Mutating a minibinder against ribonuclease VapC

The target is ribonuclease VapC from Planctomycetota: MLVYLDSVICIYAVEGAPSFQARARARLAKAVAAKGIPVISDLTWLECRFKPIRLRDAVGLAEMEAFLNSSDVLRAPITTTVFERACQIRARHNFRLADALHLAAAIEPGCDLFLTNDHRLGKFPDIAVEVLG

The starting minibinder is: MRRTAAELGLDPDDPQAVRNARVYLRAEGVEATPDDLRAVFRSYRRLLRLRRRRPDLDDPGYREHQAQIRALQRRIFEEVAAEHRRRR

Here is the predicted structure of the unmutated complex.
Amino acid sequence: MLVYLDSVICIYAVEGAPSFQARARARLAKAVAAKGIPVISDLTWLECRFKPIRLRDAVGLAEMEAFLNSSDVLRAPITTTVFERACQIRARHNFRLADALHLAAAIEPGCDLFLTNDHRLGKFPDIAVEVLG
Amino acid sequence: MRRTAAELGLDPDDPQAVRNARVYLRAEGVEATPDDLRAVFRSYRRLLRLRRRRPDLDDPGYREHQAQIRALQRRIFEEVAAEHRRRR
Repeated sequence: MLVYLDSVICIYAVEGAPSFQARARARLAKAVAAKGIPVISDLTWLECRFKPIRLRDAVGLAEMEAFLNSSDVLRAPITTTVFERACQIRARHNFRLADALHLAAAIEPGCDLFLTNDHRLGKFPDIAVEVLG
Repeated sequence: MRRTAAELGLDPDDPQAVRNARVYLRAEGVEATPDDLRAVFRSYRRLLRLRRRRPDLDDPGYREHQAQIRALQRRIFEEVAAEHRRRR
């Protein structure tokens, strides 16, 4: 089972307020205990790191990079086909570009689940979407 | 066409390919040896030669083709993990 993590899920797990962090970490632990593989992409790498870089927060950046570079996390590539699918998703659903790219990056390697906190993505039909409440 | 390898993160020329293969094997409960990794990429190269034609994104058969490729890839990792365990 491949579980794609929207960037906000990674941000919560590493630097979220305690209740959000605990919820994100518990859901990830549950997925891993069920032999699920967390999946991120190069877009996740970009989105999770710009804030600690902007704020010159070296400790926060190191913590985020340790999570994203974990030996248990799969790195899905952003390919030309991912861009092609993202275009189709954005055209059909009028999602923001980054949301369409994340969904496409989850679909092409065959992720079974897309984990997010955004209820607007919950209706998307081409991959199972779980909204973390 | 080689797009399937790139999309799955197992393209031999991708610096992440070895890392991703280790992640897949770890999900099967195996810490990959170099022999395990060689077996993965050998089987994966055979898969690519046998499944060279990918339908277009809007083709009715695209979803089924991708599901078949993913199932074959999963079987590769399951078989390499089983062989690793037999060596103990």

All structures and outcomes here were computed, and no affinity was measured.

Binding after V30L and L57P was predicted to be far weaker than for the starting design, the first running best. Binder V30 had no steady target contact, while the loop residue L57 had rested against target E84 and Q88. The variant could not be placed reliably on the target. Proline may have distorted the loop, but the two mutations were not tested separately.

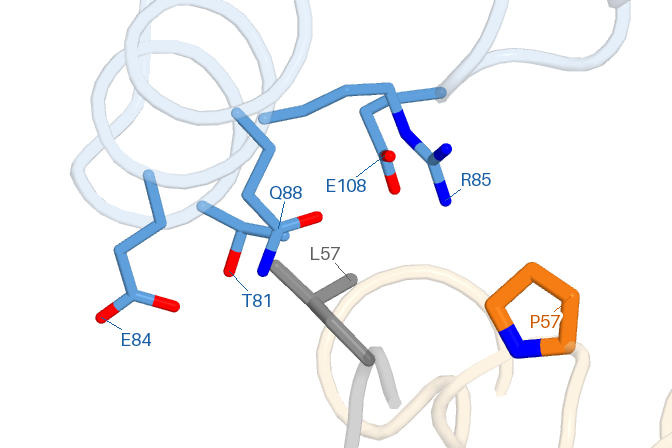
L57P on the earlier design's pose near target E84, R85 and Q88, with the old side chain gray, the new one orange and target residues blue. In every panel, a dashed line is a polar contact in that particular model; the text follows the consensus of the predictions, so the two can differ.

Carrying R70K, the modelled complex appeared far more stable than the running best. In the binder's third helix, arginine had packed against target G110. Lysine kept that contact and formed a salt bridge with target D112. The pose also shifted: binder R3, Y24 and R51 gained contacts with target T81, L2 and E108 respectively, while binder Y62 lost its hydrogen bond to E108. Both side chains are positive, so the gain may have owed more to this repositioning than to lysine itself. R70K was carried forward.

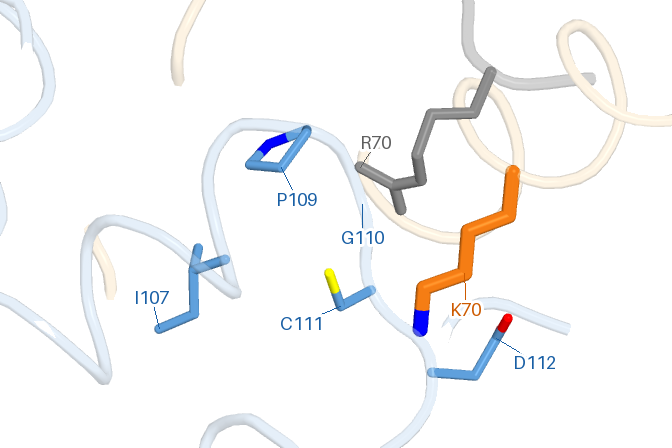
R70K beside target G110, C111 and D112.

Carrying P55E and R63W, the binder was probably weaker than the running best, going by the prediction. The backbone of its loop residue P55 had hydrogen-bonded to target R85, whereas glutamate made no lasting contact. In helix 3, tryptophan traded arginine's hydrogen bond to the target P125 backbone for packing on target I107 and D126. The new packing apparently did not cover the losses, though neither mutation can be blamed individually.

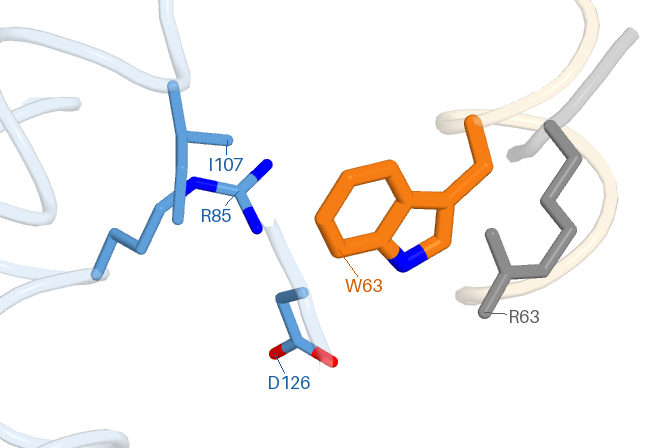
R63W near target R85, I107 and D126, with the old binder laid onto the new pose.

With R54H in place, the binder appeared to fall far short of the running best, and no dependable pose was predicted. This loop arginine had lain against target T81 and R85 and formed salt bridges with both E84 and E108. Histidine is shorter and mostly neutral, so it probably could not link those two acids. Arginine seemed to suit the spot despite the like charge of target R85 nearby.

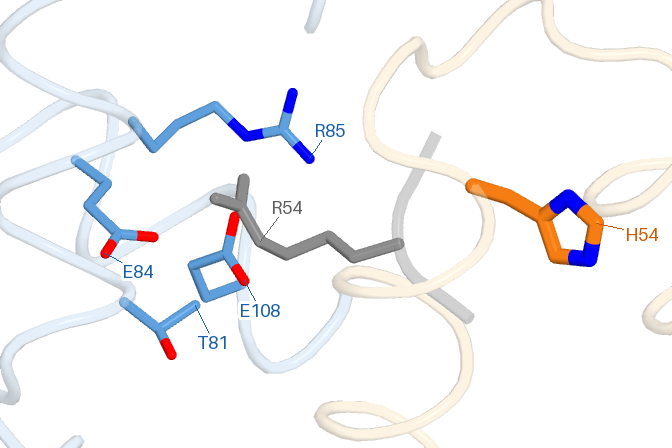
R54H on the earlier design's pose, among target T81, E84, R85 and E108.

V23R and L57V in the binder were expected to lower affinity sharply. V23, in helix 1, had sat against target D72, V73 and L74, and binder L57 had by now settled on target R85, R92 and D126. The variant had no trustworthy pose. One mutation put a long charged chain into a compact contact and the other shortened a packing side chain, so either could have hurt.

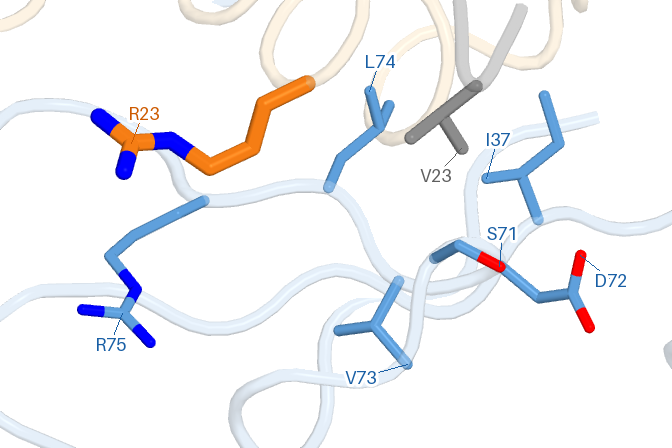
V23R on the earlier design's pose, facing target D72, V73 and L74.

Binding after V23R alone was predicted to be far weaker, again without a reliable pose. This mutation was therefore enough to account for the previous result, leaving the effect of L57V unknown. Target D72 might look like an inviting partner for arginine, but the site seemed to need a small hydrophobic group that fitted against V73 and L74.

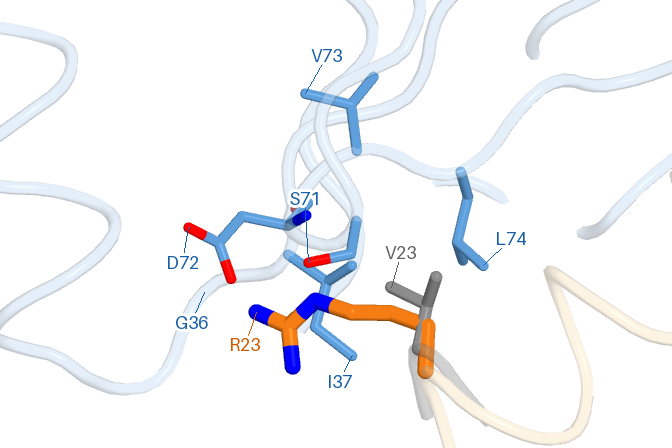
V23R beside target I37, D72, V73 and L74.

Carrying E7R, R19W and R63E, the predicted complex looked far less stable than the running best and had no well-defined pose. Binder E7, in a loop, had only grazed target T79, T80 and T81, and binder R63 had bonded to the target P125 backbone. R19, in helix 1, had hydrogen-bonded to the backbone of target N69, S70 and V73. Arginine can donate to several carbonyls at once and tryptophan cannot, making R19W a plausible but unproven cause.

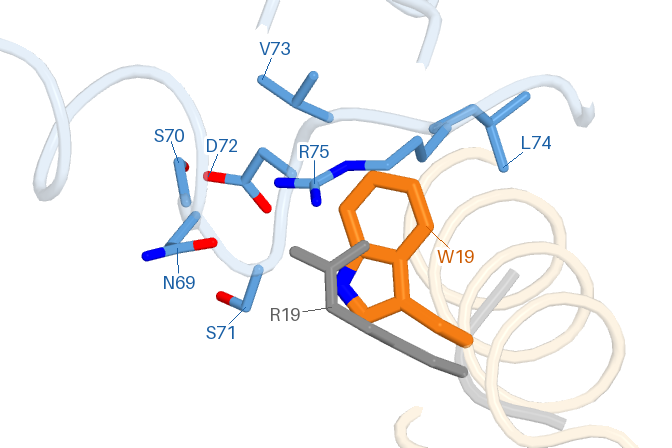
R19W on the earlier design's pose, near target N69, S70 and V73.

Carrying V23R, D56A and K70R, the modelled binder was probably far weaker than the running best, and its placement was uncertain. Binder D56, in a loop, had merely brushed target R85 and Q88, while binder K70 had paired with target D112. Since V23R had done as badly by itself, this variant said little about the other two mutations.

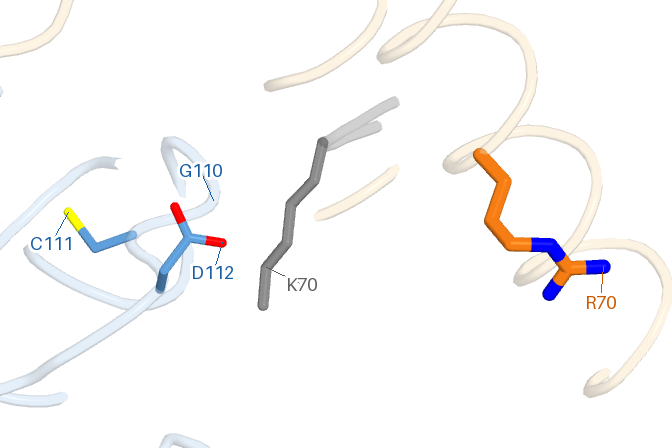
K70R on the earlier design's pose, by target G110, C111 and D112.

With Y24E, R51E and L57D in place, the binder was predicted to badly underperform the running best, with no credible pose. Y24, in helix 1, had covered target L2, I37 and L74. Binder R51, in helix 2, had bonded to the target E108 backbone, and binder L57 had packed near target D126. The new acids would have faced a hydrophobic patch and two acidic residues, all poor settings for a carboxylate, but their separate costs were unknown.

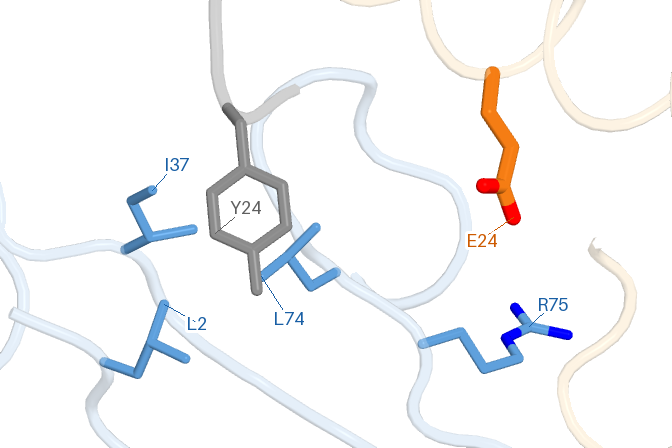
Y24E on the earlier design's pose, over target L2, I37 and L74.

Y24R and E28L, both in the binder's first helix, were expected to raise affinity. Arginine packed on the same target L2, I37 and L74 as tyrosine had, presumably using the hydrocarbon part of its side chain, so an aromatic ring was not required. Binder position 28 made no steady contact before or after. The contacts did not explain the gain, and neither mutation could claim it alone. Both were carried forward.

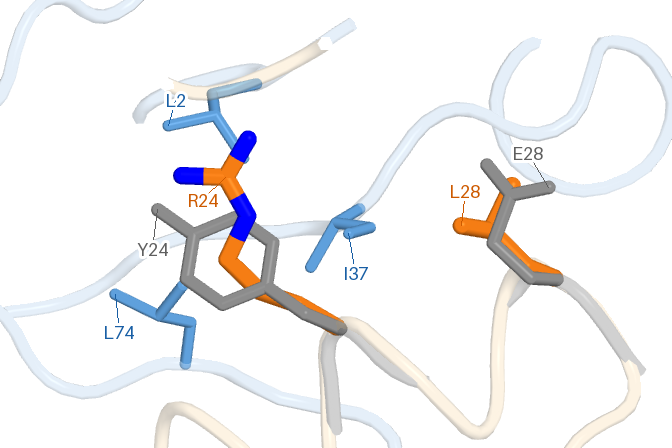
Y24R and E28L, shown with target L2, I37 and L74.

Binding after E7L and R51N was predicted to be far weaker. Binder E7 had only skimmed target T79, and leucine found no steady partner. Asparagine at 51 lost the hydrogen bond to the target E108 backbone, perhaps for lack of reach. Binder R3 and R54 also lost their salt bridges to target E84, and binder R24 came off target I37, so the disturbance spread well beyond the mutated pair.

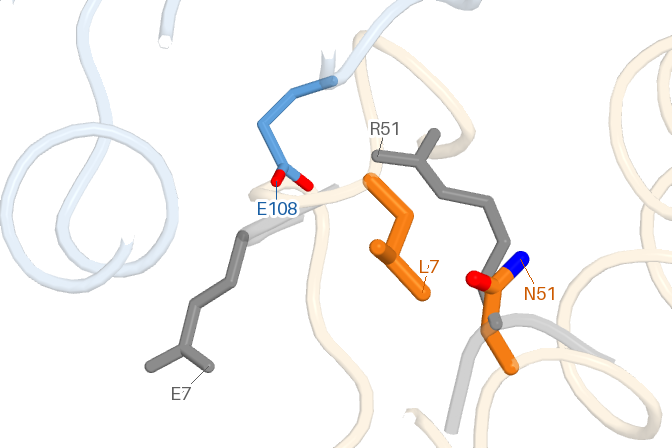
E7L and R51N with target E108, the old binder laid onto the new pose.

Carrying L8Y, R26K and K70R, the computed complex appeared more stable than the running best. In the binder's early loop, the larger tyrosine packed on target T81, which leucine had hardly reached. In helix 1, K26 kept arginine's hydrogen bond to target S71 and added a salt bridge with D72. Binder K70 had lost its pairing with target D112 in the running best, and arginine restored it. Binder D56 and L57 also gained packing on target Q88. Any of these could have helped, and all three mutations were carried forward.

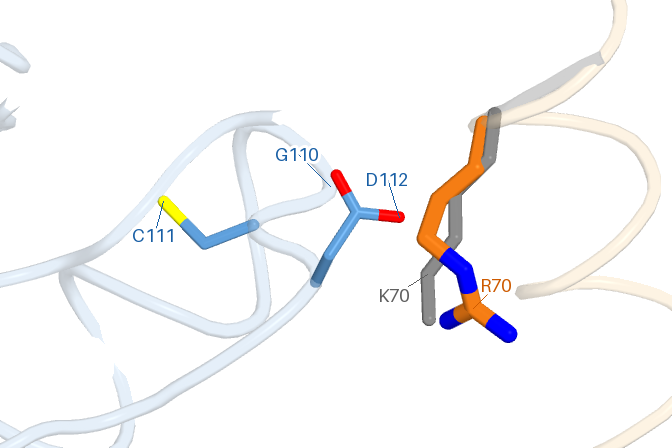
K70R next to target G110, C111 and D112.

Carrying Q16E and R70T, the binder was probably far weaker than the running best in the model. Glutamate at 16, in helix 1, packed on target R75, which glutamine had only brushed. Threonine at 70, short and uncharged, lost the salt bridge to target D112 and scarcely reached G110. Binder R54 also let go of target T81 and E84. These losses seemed a likelier cause than the new contact, though the mutations were not separated.

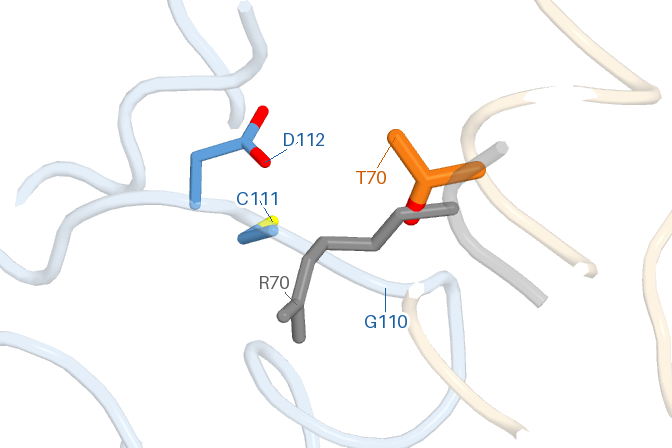
R70T facing target G110, C111 and D112.

With R19L in place, the binder appeared far behind the running best, and the prediction gave no convincing pose. Leucine's side chain has no hydrogen bond donors, so it could not replace arginine's bonds to the backbone of target N69, S70 and V73. As a single mutation, this was good evidence that binder R19 served as an anchor, and it fitted the earlier variant containing R19W.

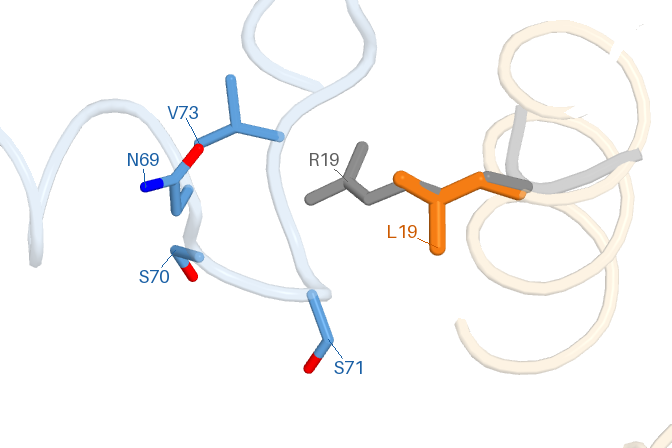
R19L on the earlier design's pose, beside target N69, S70, S71 and V73.

R54E and R70Y in the binder were expected to lower affinity greatly. Glutamate at 54 turned the like-charge encounter with target R85 into a salt bridge, but gave up target T81 and the bridges to E84 and E108. Tyrosine at 70 stayed on target G110 and bonded to the I107 backbone, but lost D112. Binder R24 also slipped off target L2 and I37. The new bonds were apparently a poor trade for pairing with the target's acids.

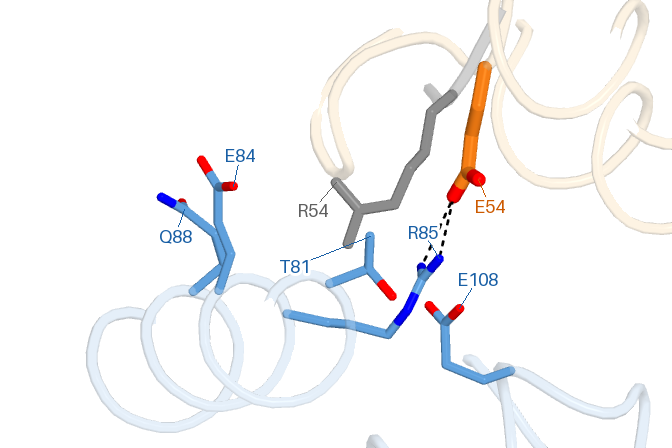
R54E among target T81, E84, R85 and E108.

Binding after V23A and Q66V was predicted to be far weaker, with no reliable pose. Alanine removed the two methyl groups valine had offered to target D72, V73 and L74. In binder helix 3, valine could not supply glutamine's hydrogen bond to the target I107 backbone. Shrinking position 23 may have left a gap, but the lost bond could also have been responsible.

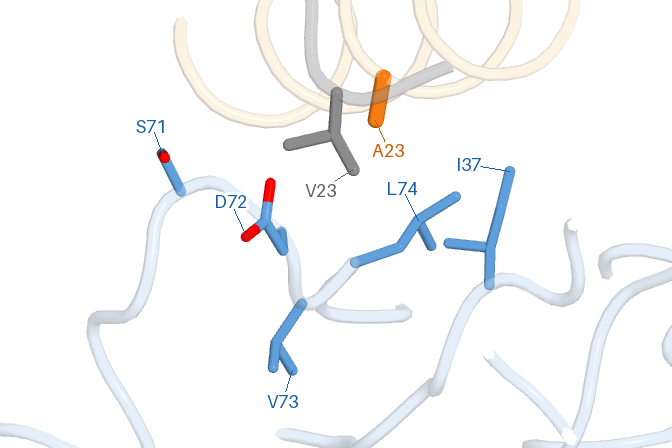
V23A opposite target D72, V73 and L74.

Carrying V23I and R51H, the predicted complex appeared less stable than the running best. Isoleucine packed on target S71 and D72, leaving V73 and L74, which suggested that even one extra carbon altered the fit. Histidine at 51 only grazed target E108 and P109 and lost arginine's backbone hydrogen bond. Binder R54 gained a bond to the target E108 backbone but released T81 and E84. The drop could have come from either mutation.

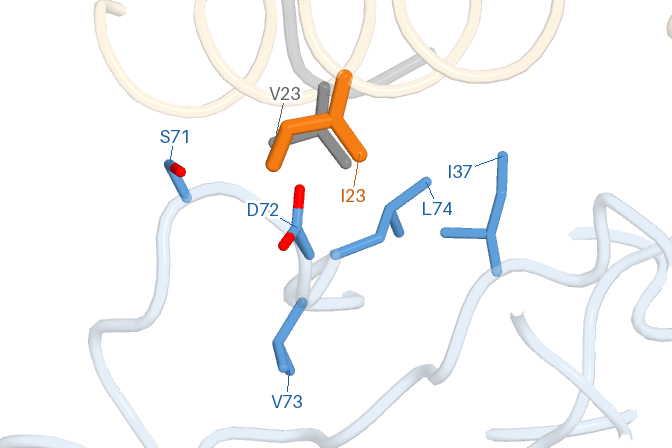
V23I near target S71, D72, V73 and L74.

Carrying V23E, the binder was probably far weaker than the running best, as no dependable pose could be modelled. Glutamate would have put a negative charge beside target D72 and against hydrophobic V73 and L74. With both charges faring badly as single mutations at binder position 23, a snug nonpolar fit was the simplest reading.

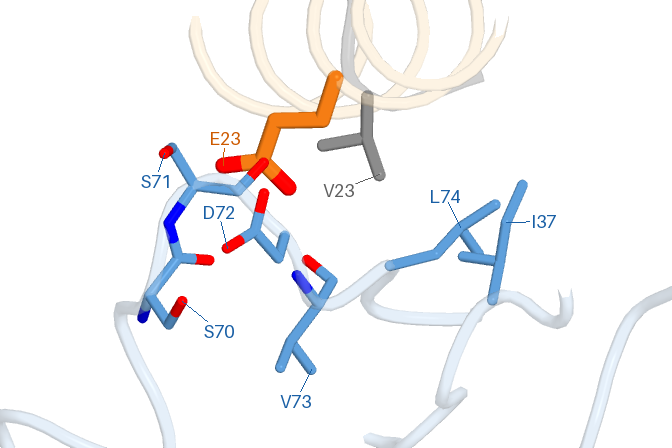
V23E on the earlier design's pose, facing target D72, V73 and L74.

With R70K in place, the binder was predicted to roughly match the running best. Lysine stayed on target G110 but lost the salt bridge to D112, while binder R51 gained packing on target P109 and binder R54 stopped packing on target T81. That salt bridge was evidently dispensable here, and the large earlier gain from the same mutation probably depended on the pose at the time. The mutation was not kept.

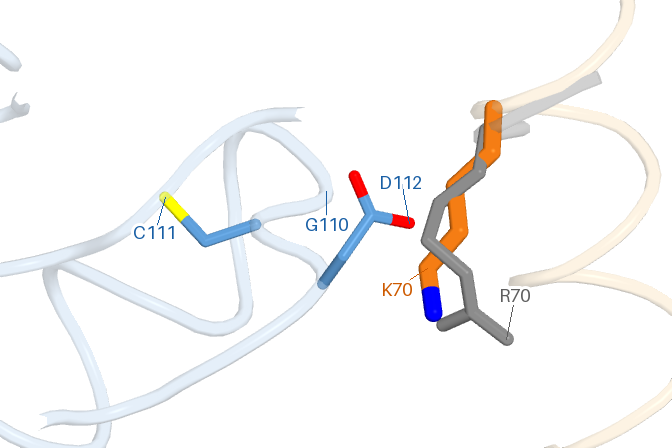
R70K alongside target G110, C111 and D112.

The overall best was the variant that added L8Y, R26K and K70R. It differed from the start by L8Y, Y24R, R26K and E28L, with position 70 back at arginine, and it was predicted to bind far better, through a confidently modelled interface.

Its sequence is: MRRTAAEYGLDPDDPQAVRNARVRLKALGVEATPDDLRAVFRSYRRLLRLRRRRPDLDDPGYREHQAQIRALQRRIFEEVAAEHRRRR

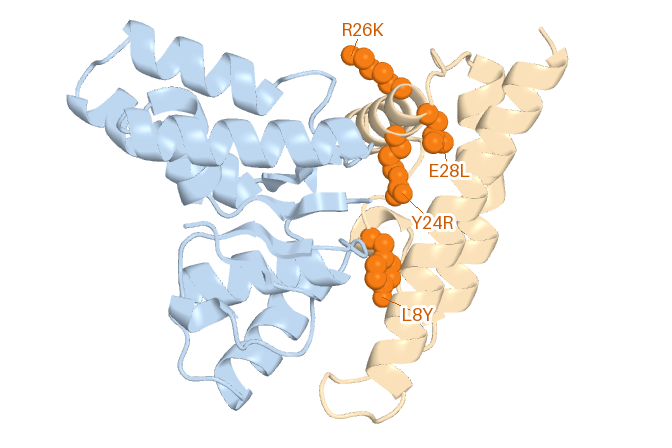
The whole final complex, with the target pale blue, the binder pale orange and side chains that differ from the start as orange spheres.

For this target, the predictions favored three anchors, each backed by single mutations: arginine at binder 19 to bond with the backbone of target N69, S70 and V73, valine at binder 23 to fit against target D72, V73 and L74, and arginine at binder 54 to bridge target E84 and E108. They also favored a long, positive side chain at binder 70 near target G110 and D112, where either lysine or arginine served.

With evidence only from combined mutations, they favored a long side chain with a nonpolar stem at binder 24 over target L2, I37 and L74, tyrosine at 8 on target T81, lysine at 26 by target D72, arginine at 51 reaching the target E108 backbone, and leucine at 57 against target R85, Q88 and R92. The clearest things to avoid were charge at binder 23, a side chain without donors at 19, and a short, mostly neutral one at 54. Resizing 23 and placing acids opposite the target's acidic or hydrophobic patches also looked risky.